Client: What are the two sequences?

Consultant: The target is a 2Fe-2S ferredoxin-type domain-containing protein: MVTVYFIRANNEKVRVEVSEGTTLMQAAKEANIREIPADCGGSCACATCHIYLSNAWTHILPIKQNSLEQSLLEYERGYKEGVSRLSCQIQLTKDLNNLTVRLRDNELL

The starting design is a 76-residue minibinder: GKYIRIIKIDIKYLKKLQKKSKHSSKIKKFIKLLERLLKKAEKASRRTQRRMIRHMIRMMRRFRRRYRLRFRFVLD

Computed backbone of the complex, before any changes:
């Protein structure tokens, strides 16, 4: 089991436990997190699963340079270089236990 | 699909606009992104393809608004 935390814009923290191999987007869907509508189903063809890595995790989960993910995020509202990621592109392993991410502000949804 | 063809028409329009725009490099980069997404959409299931198309339409409208481009997409 891997524990992850989703922090809402109002600082509410949502704790979710899922099995290893589950994507961060899937964990959000299991917890009914409305800030992640996941319109493309995790195909990396849209940016609706956009999250911000908490500062402690930015060095562990850097975005792949010149990737489709990077290109998609650069055109999204609320893009923050170095911290923005697509949650569908993060597969949860035991090394990511207690992964903490911030959800986009409702105004950017 | 029908919407993939329509998006391809709007991409051709963007290519013409690119040559005359002060935002030429931004438009060129956006065209490359749209072309990559269209390739993925053509290979996707029908359900996924519809979601990808919806997102591409939103991206195109946001891009036009951000750079104040004064034209109408066929998608409009």
């Amino acid at each position: 089991m891997v524990t992850v935390y989703f922090i809402r814009a109002n600082n509410e923290k949502v704790r979710v436990e899922v099995s290893e191999g589950t994507t961060l987007m899937q964990a959000a869907k299991e917890a009914n997190i409305r800030e992640i509508p996941a319109d493309c189903g995790g195909s990396c063809a849209c940016a609706t699963c956009h999250i911000y890595l908490s500062n402690a995790w930015t060095h562990i989960l850097p975005i792949k340079q010149n990737s489709l993910e990077q290109s998609l995020l650069e055109y999204e509202r609320g893009y923050k270089e170095g911290v923005s990621r697509l949650s569908c592109q993060i597969q949860l392993t035991k090394d990511l236990n207690n992964l903490t991410v911030r959800l986009r502000d409702n105004e950017l949804l | 699909g029908k919407y993939i063809r329509i998006i391809k028409i709007d991409i051709k329009y963007l290519k013409k606009l690119q040559k005359k725009s002060k935002h030429s490099s931004k438009i060129k980069k956006f065209i490359k992104l749209l072309e990559r997404l269209l390739k993925k959409a053509e290979k996707a299931s029908r359900r996924t393809q519809r979601r990808m198309i919806r997102h591409m339409i939103r991206m195109m409208r946001r891009f036009r608004r951000r750079y104040r481009l004064r034209f109408r997409f066929v998608l409009d």

All structures and outcomes here are computed, and none has been tested experimentally.

Client: Where does the binder sit?

Consultant: It covers the target's helical residues Leu68, Ser71, Leu72, Glu74 and Tyr75, with loop residues around Asp39 to Thr48 on one side and Glu76 and Arg77 on the other. The binder's second helix lies mainly against the helical patch, while its third reaches the loops as well as Leu72 and Tyr75. Every replacement is in the binder, and each variant is built on and compared with the reference, the best design so far.

Client: What does p.Phe30Leu + p.Leu37Phe + p.Lys40Met do?

Consultant: It is predicted to weaken binding. In the reference, these second-helix residues touch the target's Tyr75, its Ala45 and Leu72, and its Leu68, respectively. The variant has no reliable pose, so the cause cannot be traced.

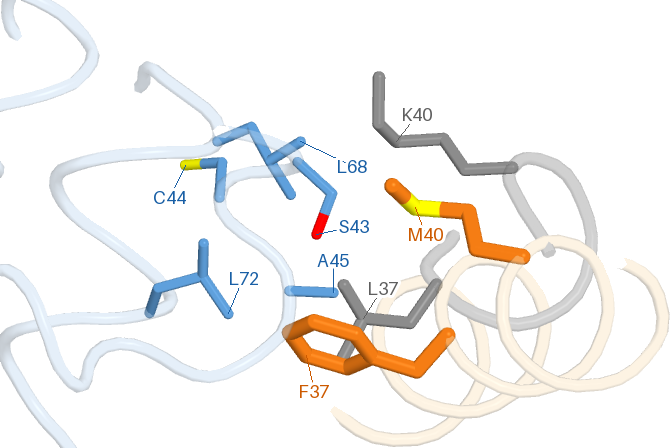
p.Leu37Phe + p.Lys40Met near the target's Ala45, Leu68 and Leu72, with old side chains gray, new ones orange and target residues blue. The close-ups each come from a single predicted structure, whose polar contacts are dashed; only those that persist from model to model count as bonds in the text.

Client: And p.Arg51Ala + p.Met59Lys, in the third helix?

Consultant: Predicted affinity is higher, and this becomes the reference. Like methionine, Lys59 rests against the target's Leu72, but its amine also hydrogen-bonds to that residue's backbone and forms a salt bridge with Glu76. Ala51 gives up arginine's hydrogen bond to the target's Asp39, which now engages the binder's Arg54 and His55. Lysine's greasy stem and charged tip plausibly suit this spot, though either replacement could contribute.

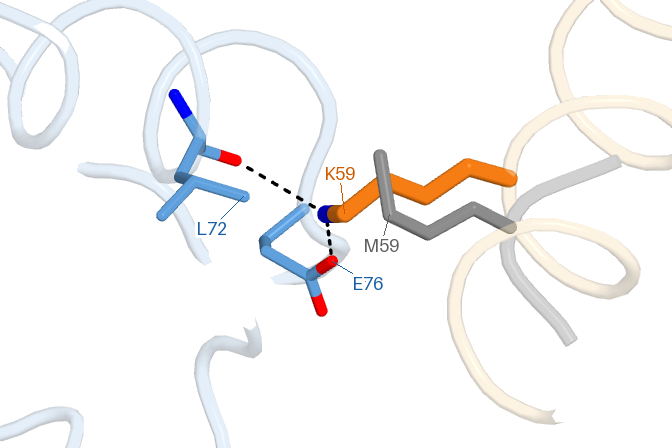
p.Met59Lys beside the target's Leu72 and Glu76.

Client: How about p.Leu37Glu + p.Arg54Lys?

Consultant: That is predicted to impair binding severely, and the pose becomes uncertain. Leu37 lies against the target's Ala45 and Leu72, a nonpolar setting likely to disfavor a carboxylate. Lys54 keeps the positive charge but may not reproduce arginine's salt bridge to the target's Asp39.

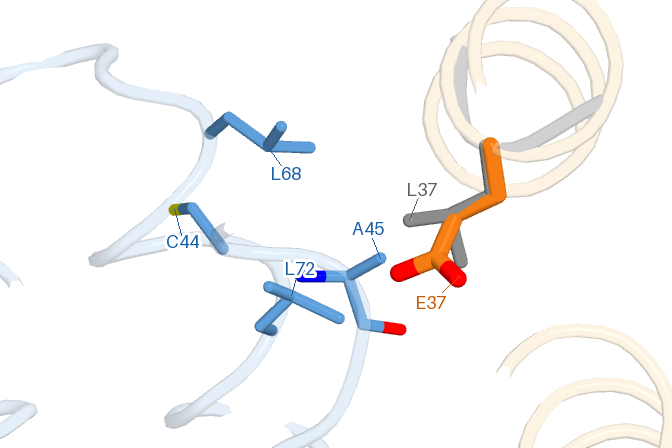
p.Leu37Glu laid onto the reference pose, near the target's Ala45, Leu68 and Leu72.

Client: What comes of p.Met52Val + p.Arg62Lys?

Consultant: Predicted affinity is much lower. Val52 still touches the target's Ala45, but Lys62 loses arginine's hydrogen bond to the target's Tyr75 backbone and its salt bridge with Glu76. The binder's Arg54 and His55 also lose their bonds to Asp39. Positive charge alone seems insufficient at 62, although the shorter side chain at 52 may share the blame.

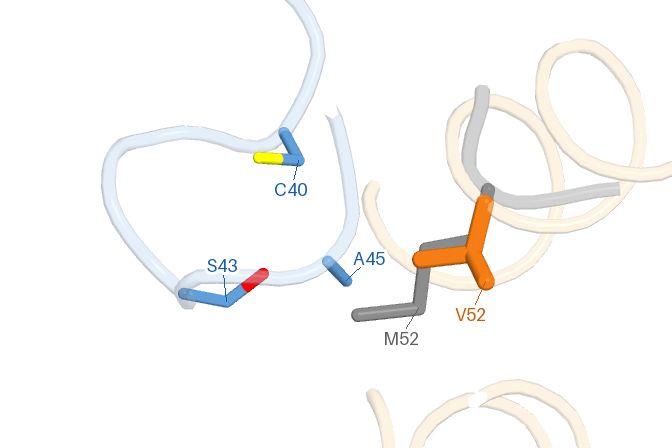
p.Met52Val beside the target's Cys40, Ser43 and Ala45.

Client: What about p.Phe30Trp + p.Arg36Asn + p.Leu37Phe?

Consultant: Together they are predicted to weaken binding greatly. Trp30 adds a hydrogen bond to the target's Tyr75, and Asn36 still meets Leu68, but Phe37 loses Leu72 and only grazes Ala45. The binder's Lys29, Leu33 and Lys40 also shed contacts, suggesting that the larger rings disturb how the second helix sits.

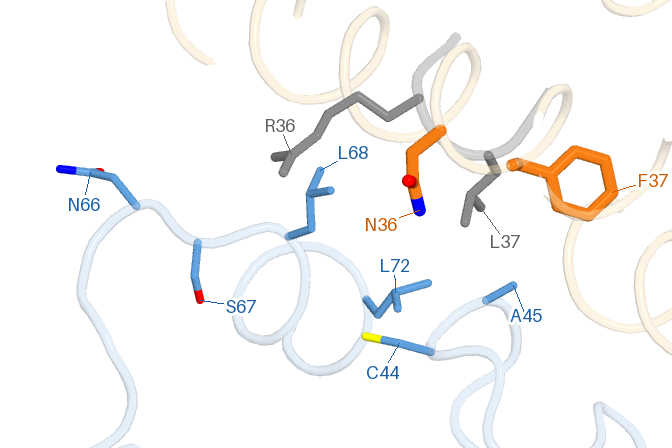
p.Arg36Asn + p.Leu37Phe near the target's Ala45, Leu68 and Leu72.

Client: How does p.Lys26Phe + p.Lys29Phe + p.Arg54Lys fare?

Consultant: Its predicted affinity is far lower, with no dependable pose. Lys26 hardly reaches the target's Tyr75, whereas Lys29 pairs with its Glu74 and Arg54 with its Asp39. Phenylalanine cannot form a salt bridge, but which replacement matters most is unresolved.

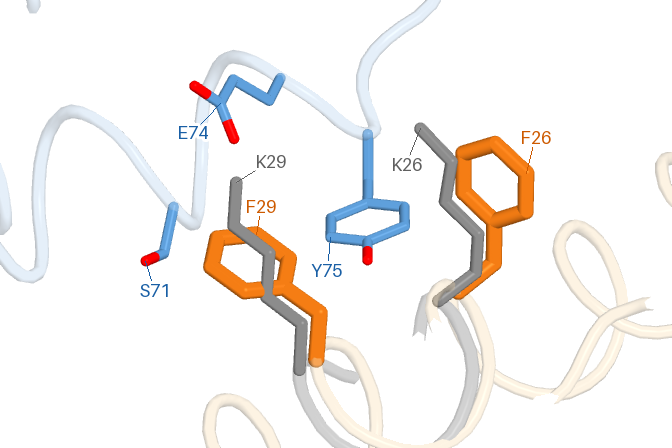
p.Lys26Phe + p.Lys29Phe near the target's Ser71, Glu74 and Tyr75.

Client: And p.Lys29Ser + p.Arg62Phe?

Consultant: This pair is predicted to strengthen binding and becomes the reference. Ser29 drops the salt bridge to the target's Glu74, so that bridge appears dispensable. Phe62 trades arginine's polar bonds for packing across the target's Tyr75, Glu76 and Arg77, and the binder's Lys59 gains contact with Tyr75, including a backbone hydrogen bond. A flat ring may cover this stretch better, though its effect is not separated from serine's.

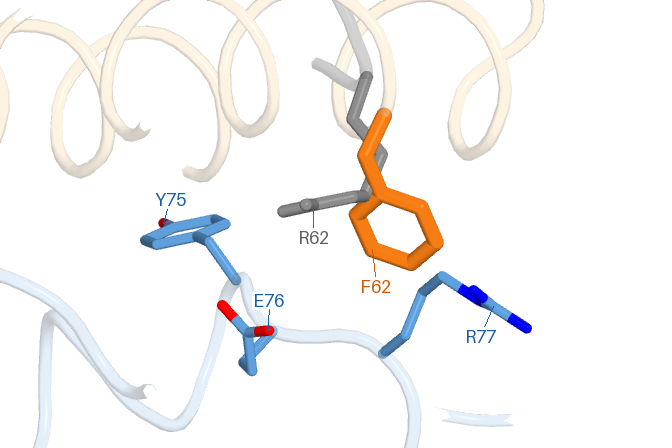
p.Arg62Phe beside the target's Tyr75, Glu76 and Arg77.

Client: What happens with p.Phe30Ile + p.Arg36Asp?

Consultant: They are predicted to impair binding. Ile30 keeps contact with the target's Tyr75, but Asp36 scarcely reaches Leu68, probably because it lacks arginine's long stem. The binder's Lys59 also loses its hydrogen bond to Tyr75, and Phe62 its contact with Glu76.

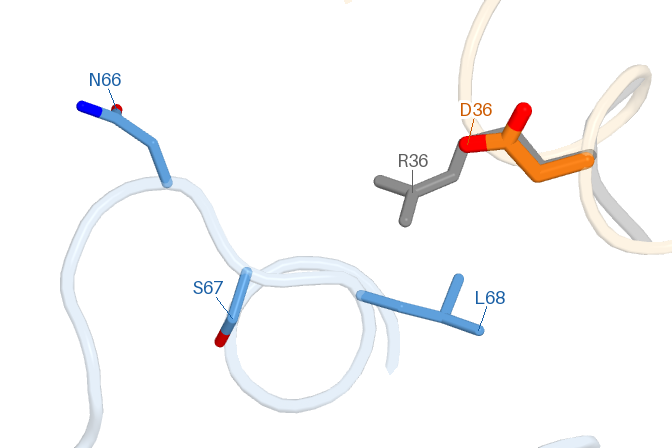
p.Arg36Asp near the target's Asn66, Ser67 and Leu68.

Client: What of p.Thr48Ile + p.His55Asp + p.Leu75Phe?

Consultant: Predicted affinity is lower. Ile48 makes fuller contact with the target's Cys40, while the binder's loop position 75 stays off the interface. Asp55 still touches the target's Cys46, but loses histidine's hydrogen bond to Asp39 and sits near the like-charged Glu76. The binder's Lys40 and Lys59 each lose a bond to the target backbone. No single replacement can be blamed.

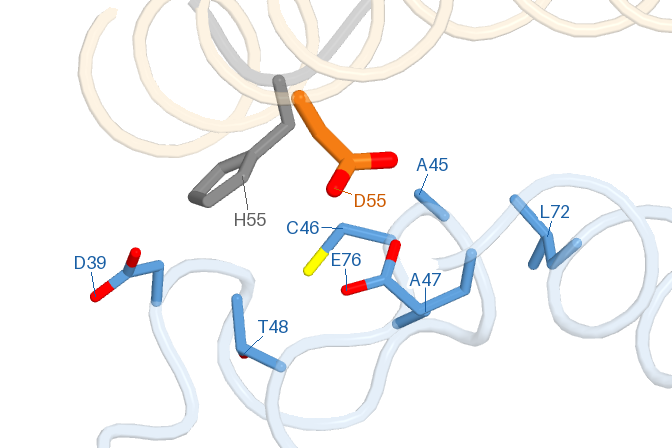
p.His55Asp among the target's Asp39, Cys46, Ala47 and Glu76.

Client: And p.Phe30Asp + p.Lys40Leu?

Consultant: These are predicted to weaken binding sharply, leaving the placement unclear. Aspartate offers no ring to set against the target's Tyr75, and leucine cannot make Lys40's side-chain hydrogen bond to the target's Ser43 backbone. Either loss could contribute.

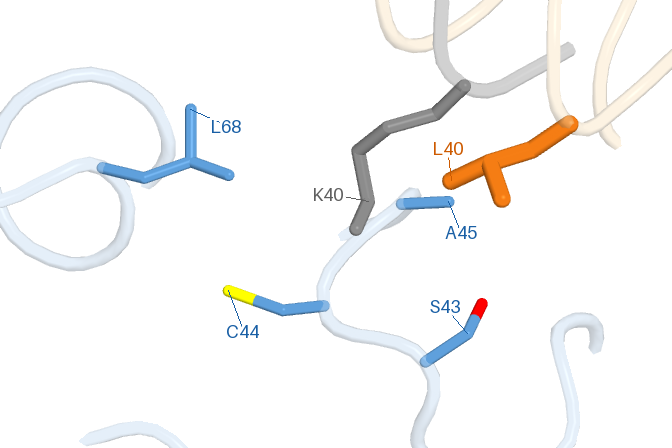
p.Lys40Leu near the target's Ser43, Ala45 and Leu68.

Client: What does p.Arg36Tyr + p.Phe62Tyr give?

Consultant: Lower predicted affinity. Tyr36 keeps the target's Leu68, and Tyr62 keeps its Tyr75, Glu76 and Arg77. However, the binder's Lys40 leaves Leu68 and Lys59 leaves Tyr75, while Arg58 gains a salt bridge to Glu76. The cost may lie in those shifted neighbors.

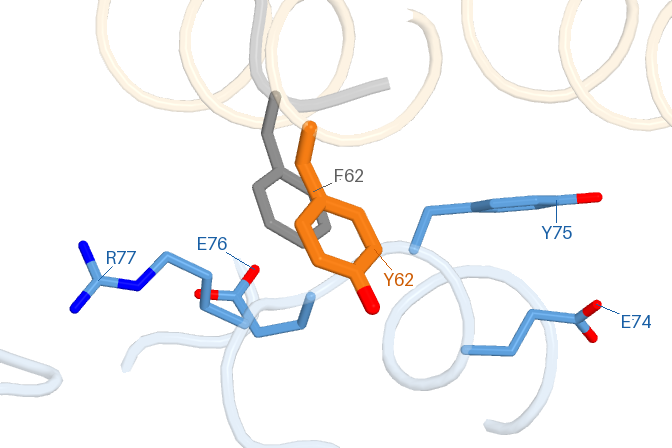
p.Phe62Tyr beside the target's Tyr75, Glu76 and Arg77.

Client: How about p.Leu33Phe + p.His55Asp + p.Val74Ala?

Consultant: This variant is predicted to improve binding, so it is the new reference. Phe33 meets the same target residues as leucine, Ser71, Leu72 and Tyr75, and perhaps fills the space more fully. Asp55 again gives up Asp39, but now hydrogen-bonds to the target's Ala47 backbone. The binder's Arg58 pairs with the target's Glu76, possibly easing repulsion from Asp55, and Ala74 stays off the interface. Since p.His55Asp also appears in a variant with lower predicted affinity, its value is uncertain.

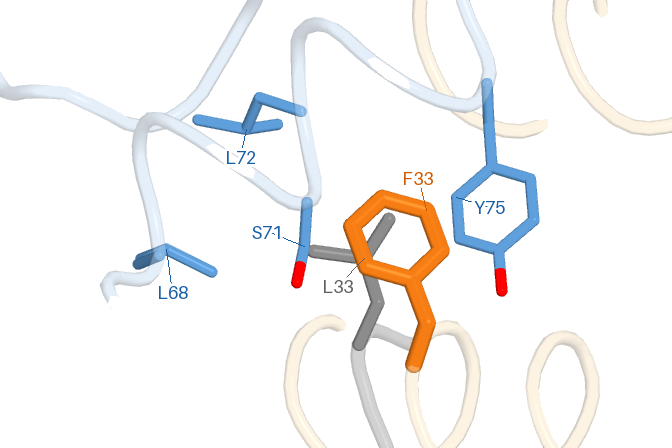
p.Leu33Phe beside the target's Ser71, Leu72 and Tyr75.

Client: What about p.Phe33Tyr + p.Arg36Gln + p.Arg47Lys?

Consultant: Predicted affinity is markedly lower. Tyr33 retains phenylalanine's partners, but Gln36 lets go of the target's Leu68, and Lys47 merely brushes Asp39. The binder's Asp55 loses its bond to Ala47, and Lys59 and Phe62 lose some packing. The added hydroxyl or the shorter side chain at 36 might unsettle the fit.

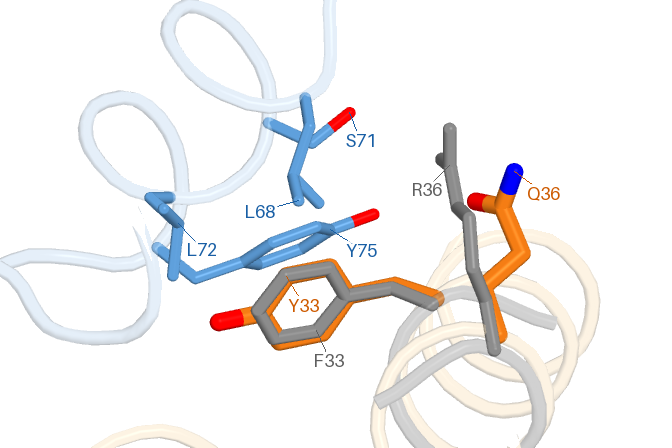
p.Phe33Tyr + p.Arg36Gln near the target's Leu68, Ser71, Leu72 and Tyr75.

Client: And p.Lys59Met + p.Phe62Arg?

Consultant: Restoring these starting residues is predicted to impair binding heavily, and no trustworthy pose emerges. It removes both the amine that bonds to the target's Leu72 backbone and Glu76, and the ring covering Tyr75 to Arg77. This supports the importance of the two positions together, without ranking them.

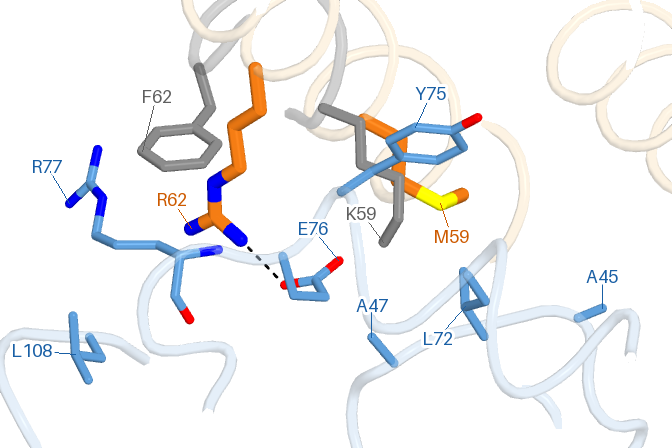
p.Lys59Met + p.Phe62Arg near the target's Leu72, Tyr75, Glu76 and Arg77.

Client: How does p.Leu37Phe + p.Ala51Val do?

Consultant: It is predicted to weaken binding. Phe37 adds the target's Ala45 to its contact with Leu72, and Val51 adds Cys46 to Asp39 and Cys40. These gains do not explain the outcome, although crowding is possible.

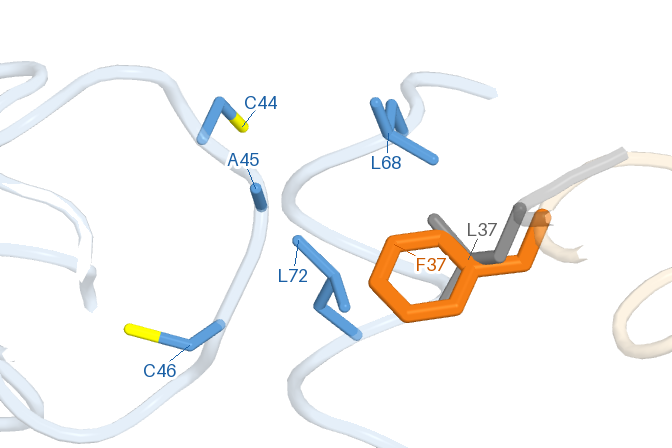
p.Leu37Phe beside the target's Ala45, Cys46 and Leu72.

Client: What happens with p.Phe30Met + p.Arg66Met?

Consultant: Predicted affinity is much lower, and the pose is in doubt. Phe30 lies against the target's Tyr75 and hydrogen-bonds to it through the binder's backbone, whereas Arg66 only skims Glu74. Losing the ring is the likelier cause, though that is an inference.

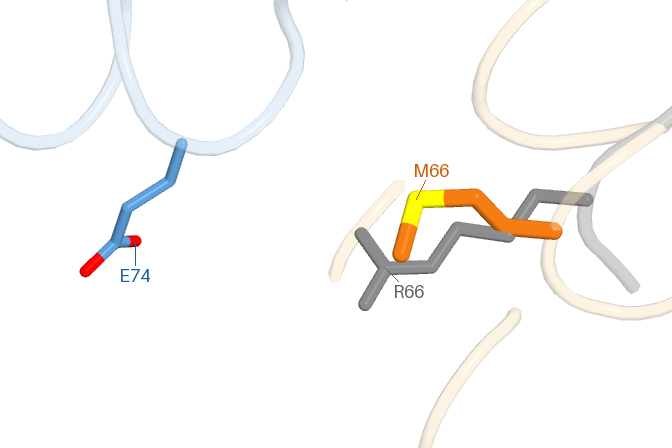
p.Arg66Met laid onto the reference pose, near the target's Glu74.

Client: And p.Leu37Phe + p.Phe62Asn?

Consultant: They are predicted to weaken binding substantially. Phe37 reaches the target's Ala45 and Leu68 as well as Leu72, but the binder's Arg36 loses Leu68. The small, polar Asn62 touches only the target's Arg77, giving up Tyr75 and Glu76, which fits a need for broad coverage there.

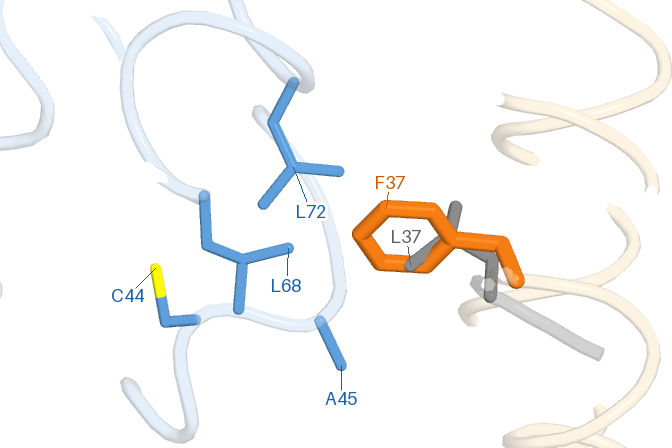
p.Leu37Phe near the target's Ala45, Leu68 and Leu72.

Client: Which design is best overall?

Consultant: The one carrying p.Lys29Ser + p.Leu33Phe + p.Arg51Ala + p.His55Asp + p.Met59Lys + p.Arg62Phe + p.Val74Ala. Its predicted affinity is far higher than the starting design's, and its interface is modelled with confidence: GKYIRIIKIDIKYLKKLQKKSKHSSKIKSFIKFLERLLKKAEKASRRTQRAMIRDMIRKMRFFRRRYRLRFRFALD

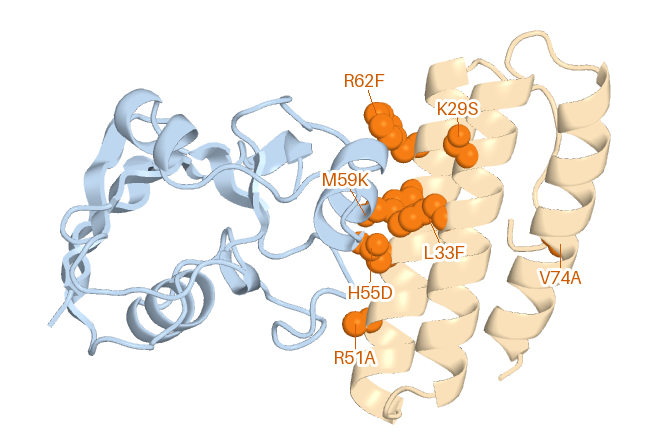
The whole final complex, with the target pale blue, the binder pale orange and side chains that differ from the start as orange spheres.

Client: So what does this target want from a binder?

Consultant: The predictions favor phenylalanines at binder positions 30, 33, 62 and 63 around the target's Tyr75, although 63 is never varied. They favor Lys59, whose stem lies against the target's Leu72 and Tyr75 while its tip bonds to the Leu72 backbone and Glu76, with the binder's Arg58 also pairing with Glu76. On the second helix, Leu37 suits the target's Leu72, and the long Arg36 and Lys40 cover its Leu68. At the target's cysteine-rich loop, the favored design has a small Ala51, Met52 against Ala45, and Asp55 bonded to the Ala47 backbone.

The predictions argue against replacing the binder's Phe30 or Arg36, putting a ring or an acid at 37, making 40 nonpolar, or exchanging Phe62 for a more polar residue. Because every variant combines replacements, these preferences are inferred from patterns, and extra contacts alone do not assure higher predicted affinity.